The target is a CBM-cenC domain-containing protein from Oceanidesulfovibrio.

Target sequence: MFMRHLAAKRAPRHWLVLACFVLILAAGCSKPPPEPVRLQSFSLDSPDSIVDTNLVRVEKDPACEGGACLRVETSGPSKVRLFALDNLNVEDALLLFQARVRSQGLTGTAYIEMWCIFKGRGQYFSRALDTAVTGDTDWTLQTAPFRLEEGQNPDQVLLNLVIEGPGTVWIDDAALYRAPLP

Starting minibinder sequence: MTKEELKELIIELSRELGFIEPPDDPELYRKFQKAMERIEREAKRLGMSYEELEELMQEAFQEVFRSA

All structures and binding outcomes here come from computational prediction rather than measurement.

## Mutant 1: position 58

The first mutation is glutamine 58 to arginine, in the binder's third helix. Gln58 hydrogen-bonds to the backbone of target Phe125 and rests against Phe146. Computed binding goes down. The binder shifts, and the arginine forms a salt bridge with target Glu149 but lies against Arg147, where repulsion probably adds to the cost of the lost hydrogen bond.

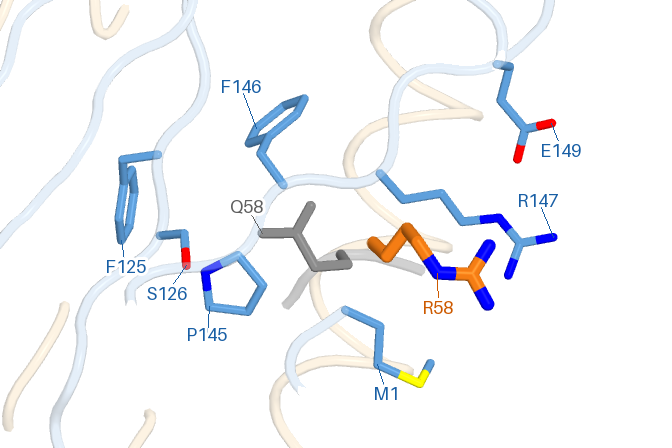
Glutamine 58 (gray) to arginine (orange), with target residues including Phe125, Arg147 and Glu149 in blue. In every panel, a dashed line is a polar contact in that particular model; some don't hold up in repeat predictions, and the text doesn't count them.

## Mutant 2: positions 51 and 62

Glutamate 51 to asparagine accompanies glutamine 62 to phenylalanine, both in helix 3. Glu51 grazes target Asp130, while Gln62 touches Glu149 and hydrogen-bonds to Gln152 and the Arg147 backbone. Computed binding falls sharply. Asn51 hydrogen-bonds to Asp130, but Phe62 only leans on Glu149 and Gln152. Its lost polar bonds may matter, though the two effects cannot be separated.

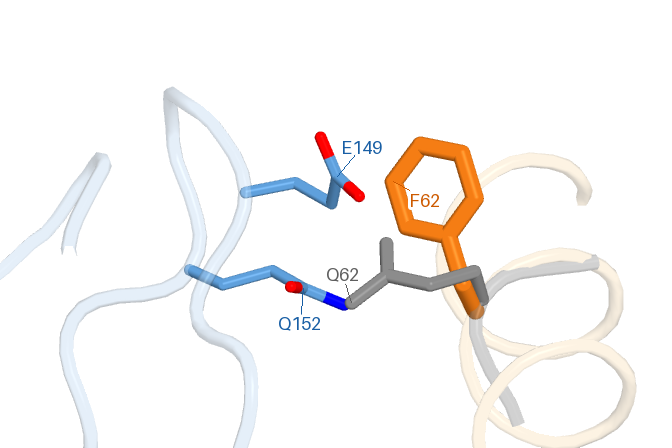
Glutamine 62 to phenylalanine near target Glu149 and Gln152, with the old binder overlaid on the new pose.

## Mutant 3: position 64

Valine 64 to leucine alters a helix 3 residue that touches target Tyr124. Computed binding holds steady, so the parent, the best design so far, stays. Leucine keeps the contact, suggesting that either aliphatic side chain suits this ring.

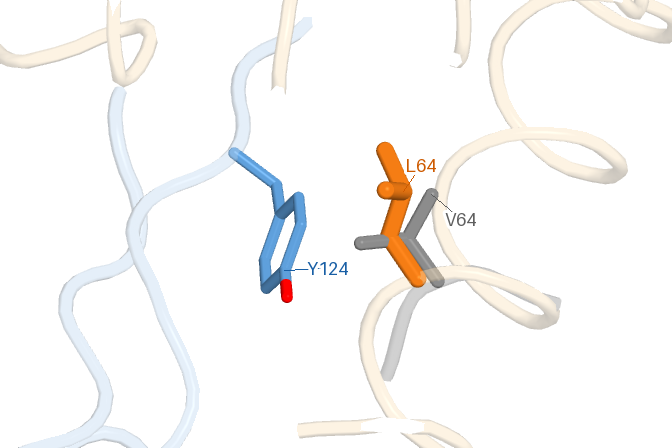
Valine 64 to leucine beside target Tyr124.

## Mutant 4: position 36

In helix 2, methionine 36 to aspartate replaces a side chain lying against target Phe125. This mutant is expected to be a weaker binder. Aspartate pairs with target Arg127 but leaves Phe125, and an exposed salt bridge probably cannot repay that lost hydrophobic contact.

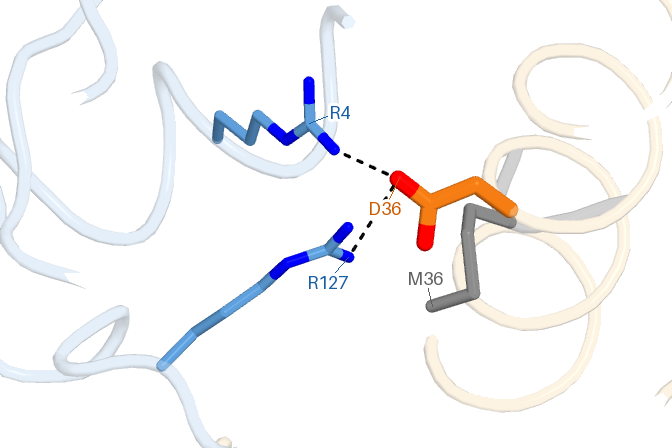
Methionine 36 to aspartate with target Arg4 and Arg127, the old binder overlaid on the new pose.

## Mutant 5: position 64

Valine 64 to phenylalanine puts a ring where valine meets target Tyr124. Computed binding drops steeply. The ring only brushes target Arg121 and Gly122, and binder Gln58 and Phe61 lose hold of Phe125. A site that accepts leucine apparently cannot fit something this bulky and rigid.

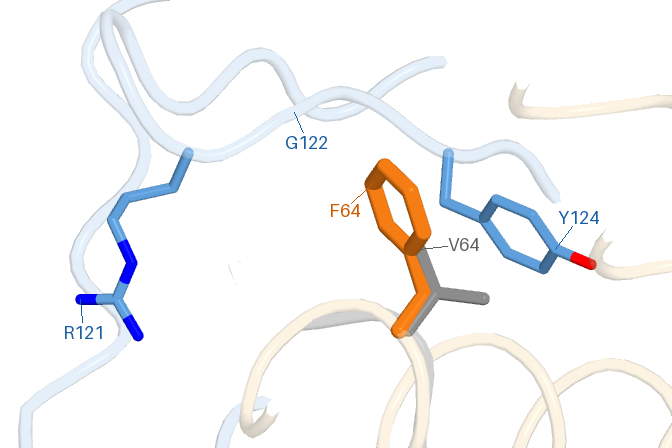
Valine 64 to phenylalanine with target Arg121, Gly122 and Tyr124.

## Mutant 6: position 65

Next comes phenylalanine 65 to methionine, late in helix 3. Phe65 nestles among target Phe118, Arg121, Tyr124 and Gln152, with a backbone hydrogen bond to Arg121. A much weaker binder is predicted. Methionine loses Tyr124 and that bond, and binder Gln58 and Phe61 again leave Phe125. A flexible chain likely fills this site less well than a flat ring.

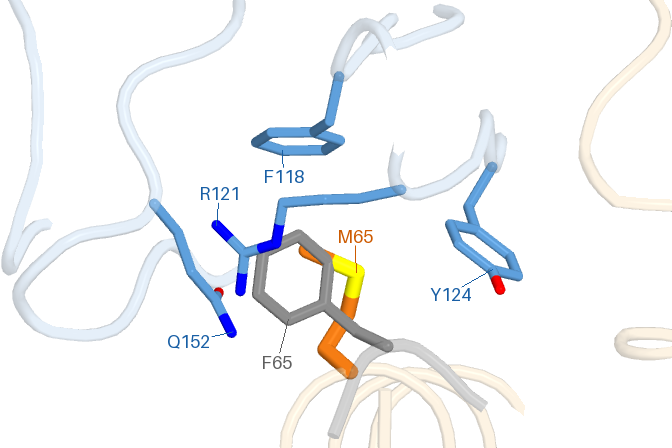
Phenylalanine 65 to methionine among target Phe118, Arg121, Tyr124 and Gln152.

## Mutant 7: position 65

Phenylalanine 65 to tryptophan enlarges the ring in the same site. Computed binding goes down, though less than with methionine. Tryptophan keeps the target contacts except Tyr124, while binder Gln58 and Gln62 lose their bonds to the target backbone. In this parent, the larger ring may unsettle the helix's placement.

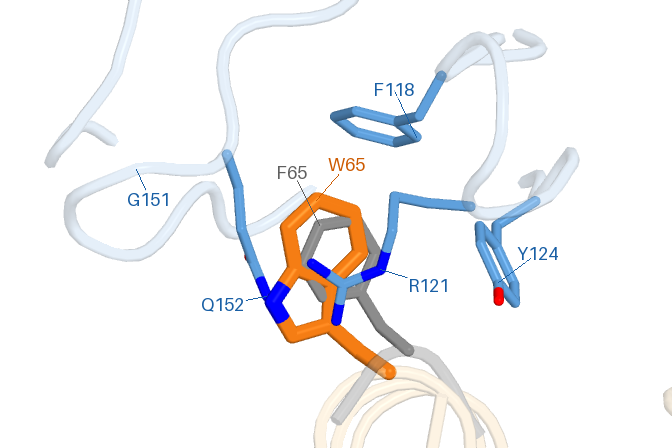
Phenylalanine 65 to tryptophan among target Phe118, Arg121, Tyr124 and Gln152.

## Mutant 8: positions 58 and 65

Glutamine 58 to histidine joins phenylalanine 65 to lysine, changing both the link to target Phe125 and the ring beside Phe118. Computed binding plunges. The binder has no reliable placement, so there are no contacts to interpret. Lysine could be repelled by target Arg121, but either mutation may be responsible.

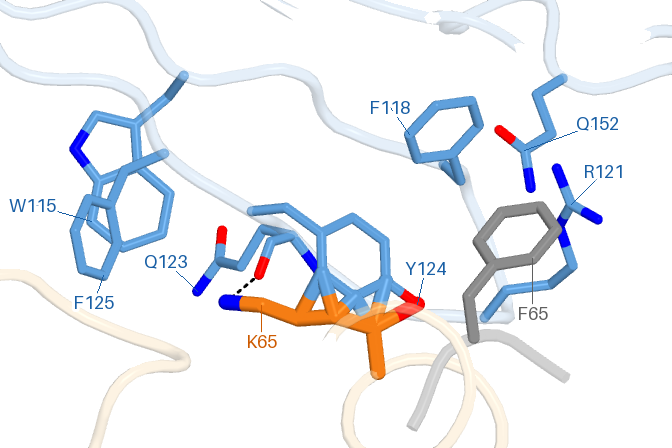
Phenylalanine 65 to lysine, with target residues including Phe118, Arg121 and Tyr124.

## Mutant 9: position 54

Glutamate 54 to glutamine neutralizes a helix 3 residue touching target Ser126. Computed binding is essentially unchanged, and the parent stays. Glutamine hydrogen-bonds to Ser126, while binder Arg66 loses its salt bridge to Glu149. The charge at 54 seems dispensable.

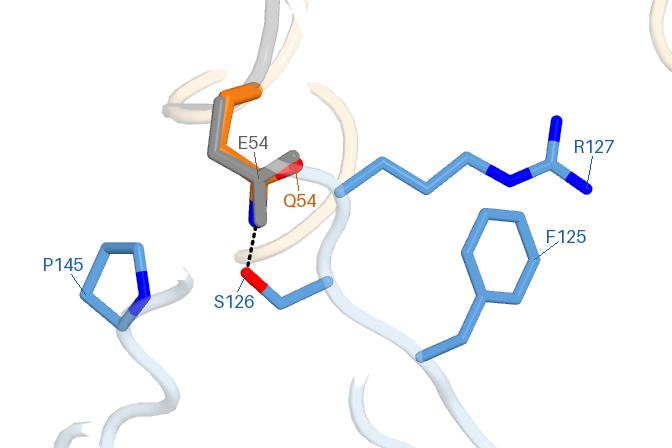
Glutamate 54 to glutamine near target Ser126 and Arg127.

## Mutant 10: positions 66 and 68

Arginine 66 to tyrosine is paired with alanine 68 to leucine. Arg66, in helix 3, forms a salt bridge with target Glu149, and the terminal Ala68 touches Arg121. The mutant is expected to bind far more weakly. Tyr66 hydrogen-bonds to Glu149 and Gln152, Leu68 still meets Arg121, and binder Gln58 loses its Phe125 bond. These contacts do not clearly explain so large a drop.

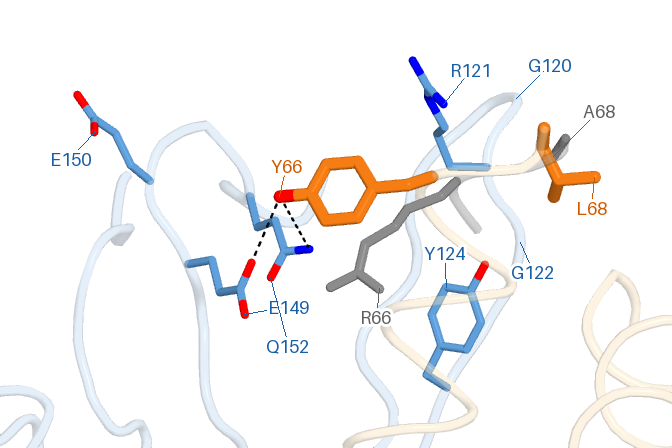
Arginine 66 to tyrosine and alanine 68 to leucine, with target Arg121, Glu149 and Gln152.

## Mutant 11: position 58

Glutamine 58 to glutamate swaps the amide bonded to target Phe125's backbone for a carboxylate. Computed binding goes down a long way. The binder shifts, leaving Glu58 in only faint contact with target Arg147. Since both charges fare poorly here, the neutral amide's hydrogen-bonding geometry is probably what counts.

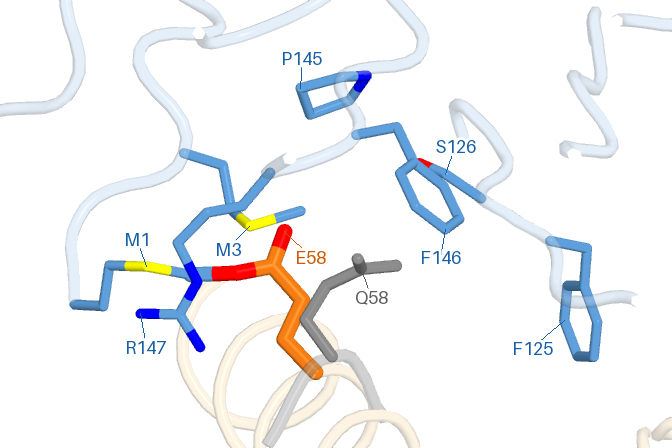
Glutamine 58 to glutamate with target Phe125, Phe146 and Arg147.

## Mutant 12: positions 58 and 61

This mutant combines glutamine 58 to tyrosine with phenylalanine 61 to isoleucine. Gln58 contacts target Phe125 and Phe146, and Phe61, one helical turn along, lies on Tyr124 and Phe125. Predicted binding is much weaker. No dependable arrangement emerges, perhaps because neighboring supports on the same strand change together.

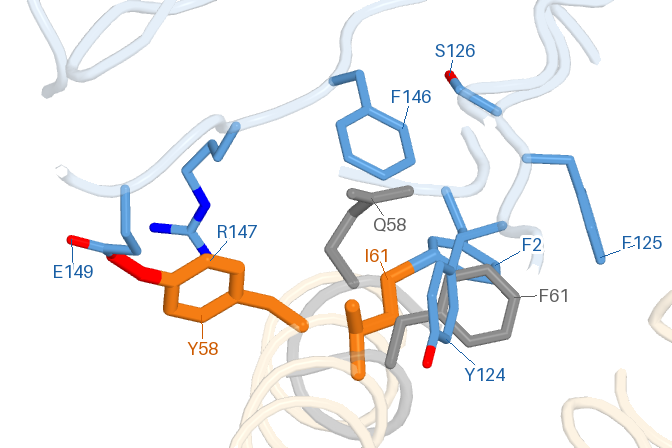
Glutamine 58 to tyrosine and phenylalanine 61 to isoleucine, with target Tyr124, Phe125 and Phe146.

## Mutant 13: positions 29 and 61

Tyrosine 29 to phenylalanine, in helix 2, comes with phenylalanine 61 to isoleucine. Tyr29 skims target Lys79, while Phe61 covers Tyr124 and Phe125. Computed binding falls heavily, and the binder's position is again uncertain. Suspicion falls on Ile61, shared with mutant 12, although it is never tested alone.

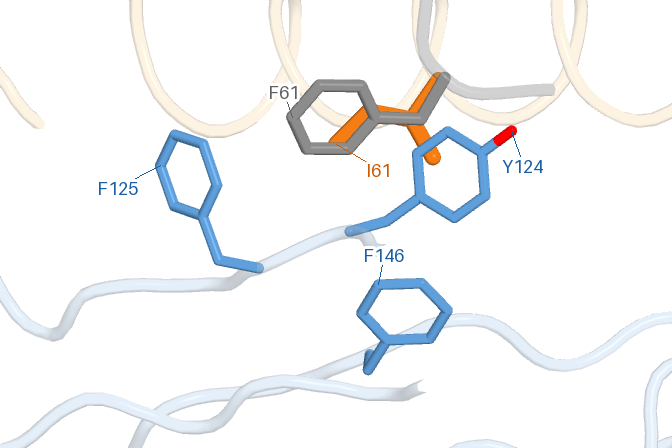
Phenylalanine 61 to isoleucine with target Tyr124, Phe125 and Phe146.

## Mutant 14: position 14

Serine 14 to tyrosine alters a helix 1 residue that hardly reaches target Tyr124. Computed binding goes up, and this mutant becomes the parent.

Tyr14 lies against target Tyr124 and Phe125 and hydrogen-bonds to the Phe125 backbone. The binder shifts: its Leu13 meets Phe125 and its Leu17 meets Trp115 and Gln123, while its Phe19 leaves Trp115 and Phe125 and its Glu21 releases Lys79. Tyrosine probably helps by offering both a ring and a hydroxyl across a gap that serine cannot span.

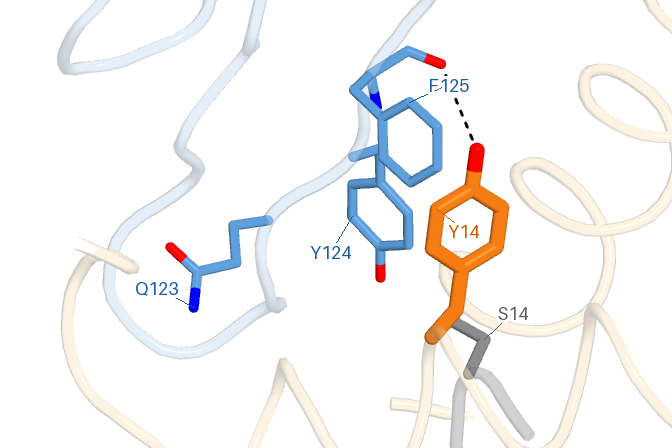
Serine 14 to tyrosine with target Gln123, Tyr124 and Phe125.

## Mutant 15: position 65

In the Tyr14 parent, phenylalanine 65 to alanine removes the ring that contacts target Phe118, Arg121, Tyr124 and Gln152. A far weaker binder is expected. Alanine scarcely reaches Tyr124 and Gln152, presumably leaving the site unfilled.

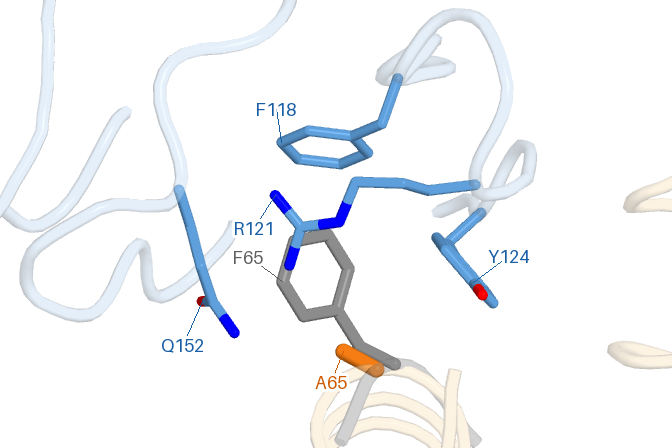
Phenylalanine 65 to alanine among target Phe118, Arg121, Tyr124 and Gln152.

## Mutant 16: positions 65 and 68

Phenylalanine 65 to tryptophan is combined with alanine 68 to glutamine. Both original residues touch target Arg121, and Phe65 also meets Phe118, Tyr124 and Gln152. This mutant is expected to be a stronger binder, and both mutations carry forward.

Trp65 again keeps all but Tyr124. Gln68 hydrogen-bonds to that tyrosine and to Arg121, including its backbone, which may compensate. Mutant 7 tested tryptophan alone, but without Tyr14, so neither mutation can take sole credit.

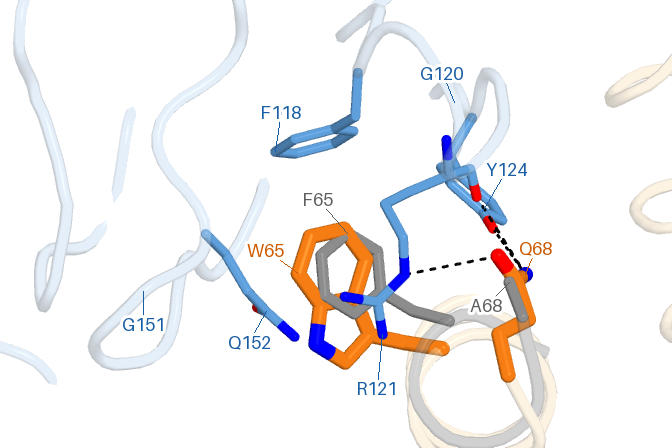
Phenylalanine 65 to tryptophan and alanine 68 to glutamine, with target Phe118, Arg121 and Tyr124.

## Mutant 17: positions 14 and 65

Tyrosine 14 to alanine accompanies tryptophan 65 to phenylalanine. Tyr14 holds target Tyr124 and Phe125, and Trp65 sits among Phe118, Arg121 and Gln152. Computed binding goes down. Phe65 regains Tyr124, but Ala14 makes no lasting contact. The binder shifts, its Phe19 and Glu21 resuming contacts as Leu13 and Leu17 lose theirs. This reversal of mutant 14's rearrangement points to the missing tyrosine, though position 65 may contribute.

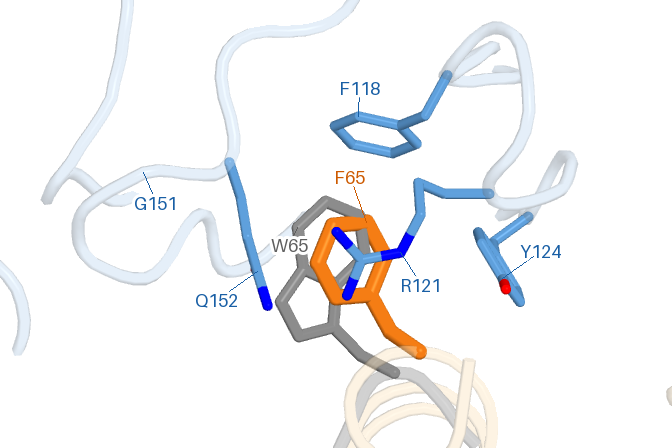
Tryptophan 65 to phenylalanine among target Phe118, Arg121, Tyr124 and Gln152.

## What this target wants

The best design is mutant 16, carrying Tyr14, Trp65 and Gln68. It is predicted to bind much more strongly than the starting design, with a confidently modelled interface.

Final sequence: MTKEELKELIIELYRELGFIEPPDDPELYRKFQKAMERIEREAKRLGMSYEELEELMQEAFQEVWRSQ

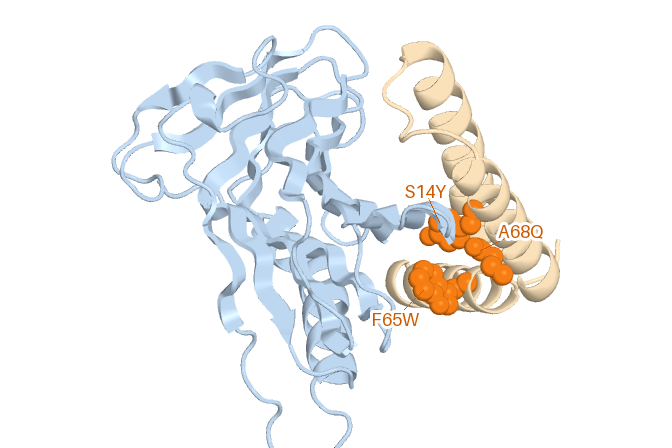
The final complex, with the target pale blue, the binder pale orange and the changed side chains as orange spheres.

The predictions favor covering the target's exposed aromatics, Trp115, Tyr124 and Phe125, with hydrophobic side chains while hydrogen-bonding to the nearby backbone. Tyrosine at binder position 14 does both, supported by Leu13, Leu17, Phe32 and Met36. Position 64 suits valine or leucine, and Phe61 appears worth keeping, though it changes only in double mutants.

Position 65 needs an aromatic ring against target Phe118, Arg121 and Gln152: phenylalanine, or tryptophan when accompanied by Tyr14 and Gln68. Glutamine is favored at 58, where it finally bonds to the target's Arg147 backbone, and more tentatively at 62 and 68. Position 54 accepts glutamate or glutamine.

The predictions argue against either charge at 58, aspartate at 36, phenylalanine at 64, and small or flexible side chains at 65. The new salt bridges at 36 and 58 both come with weaker computed binding, so avoid trading close packing or a backbone hydrogen bond for a charge pair.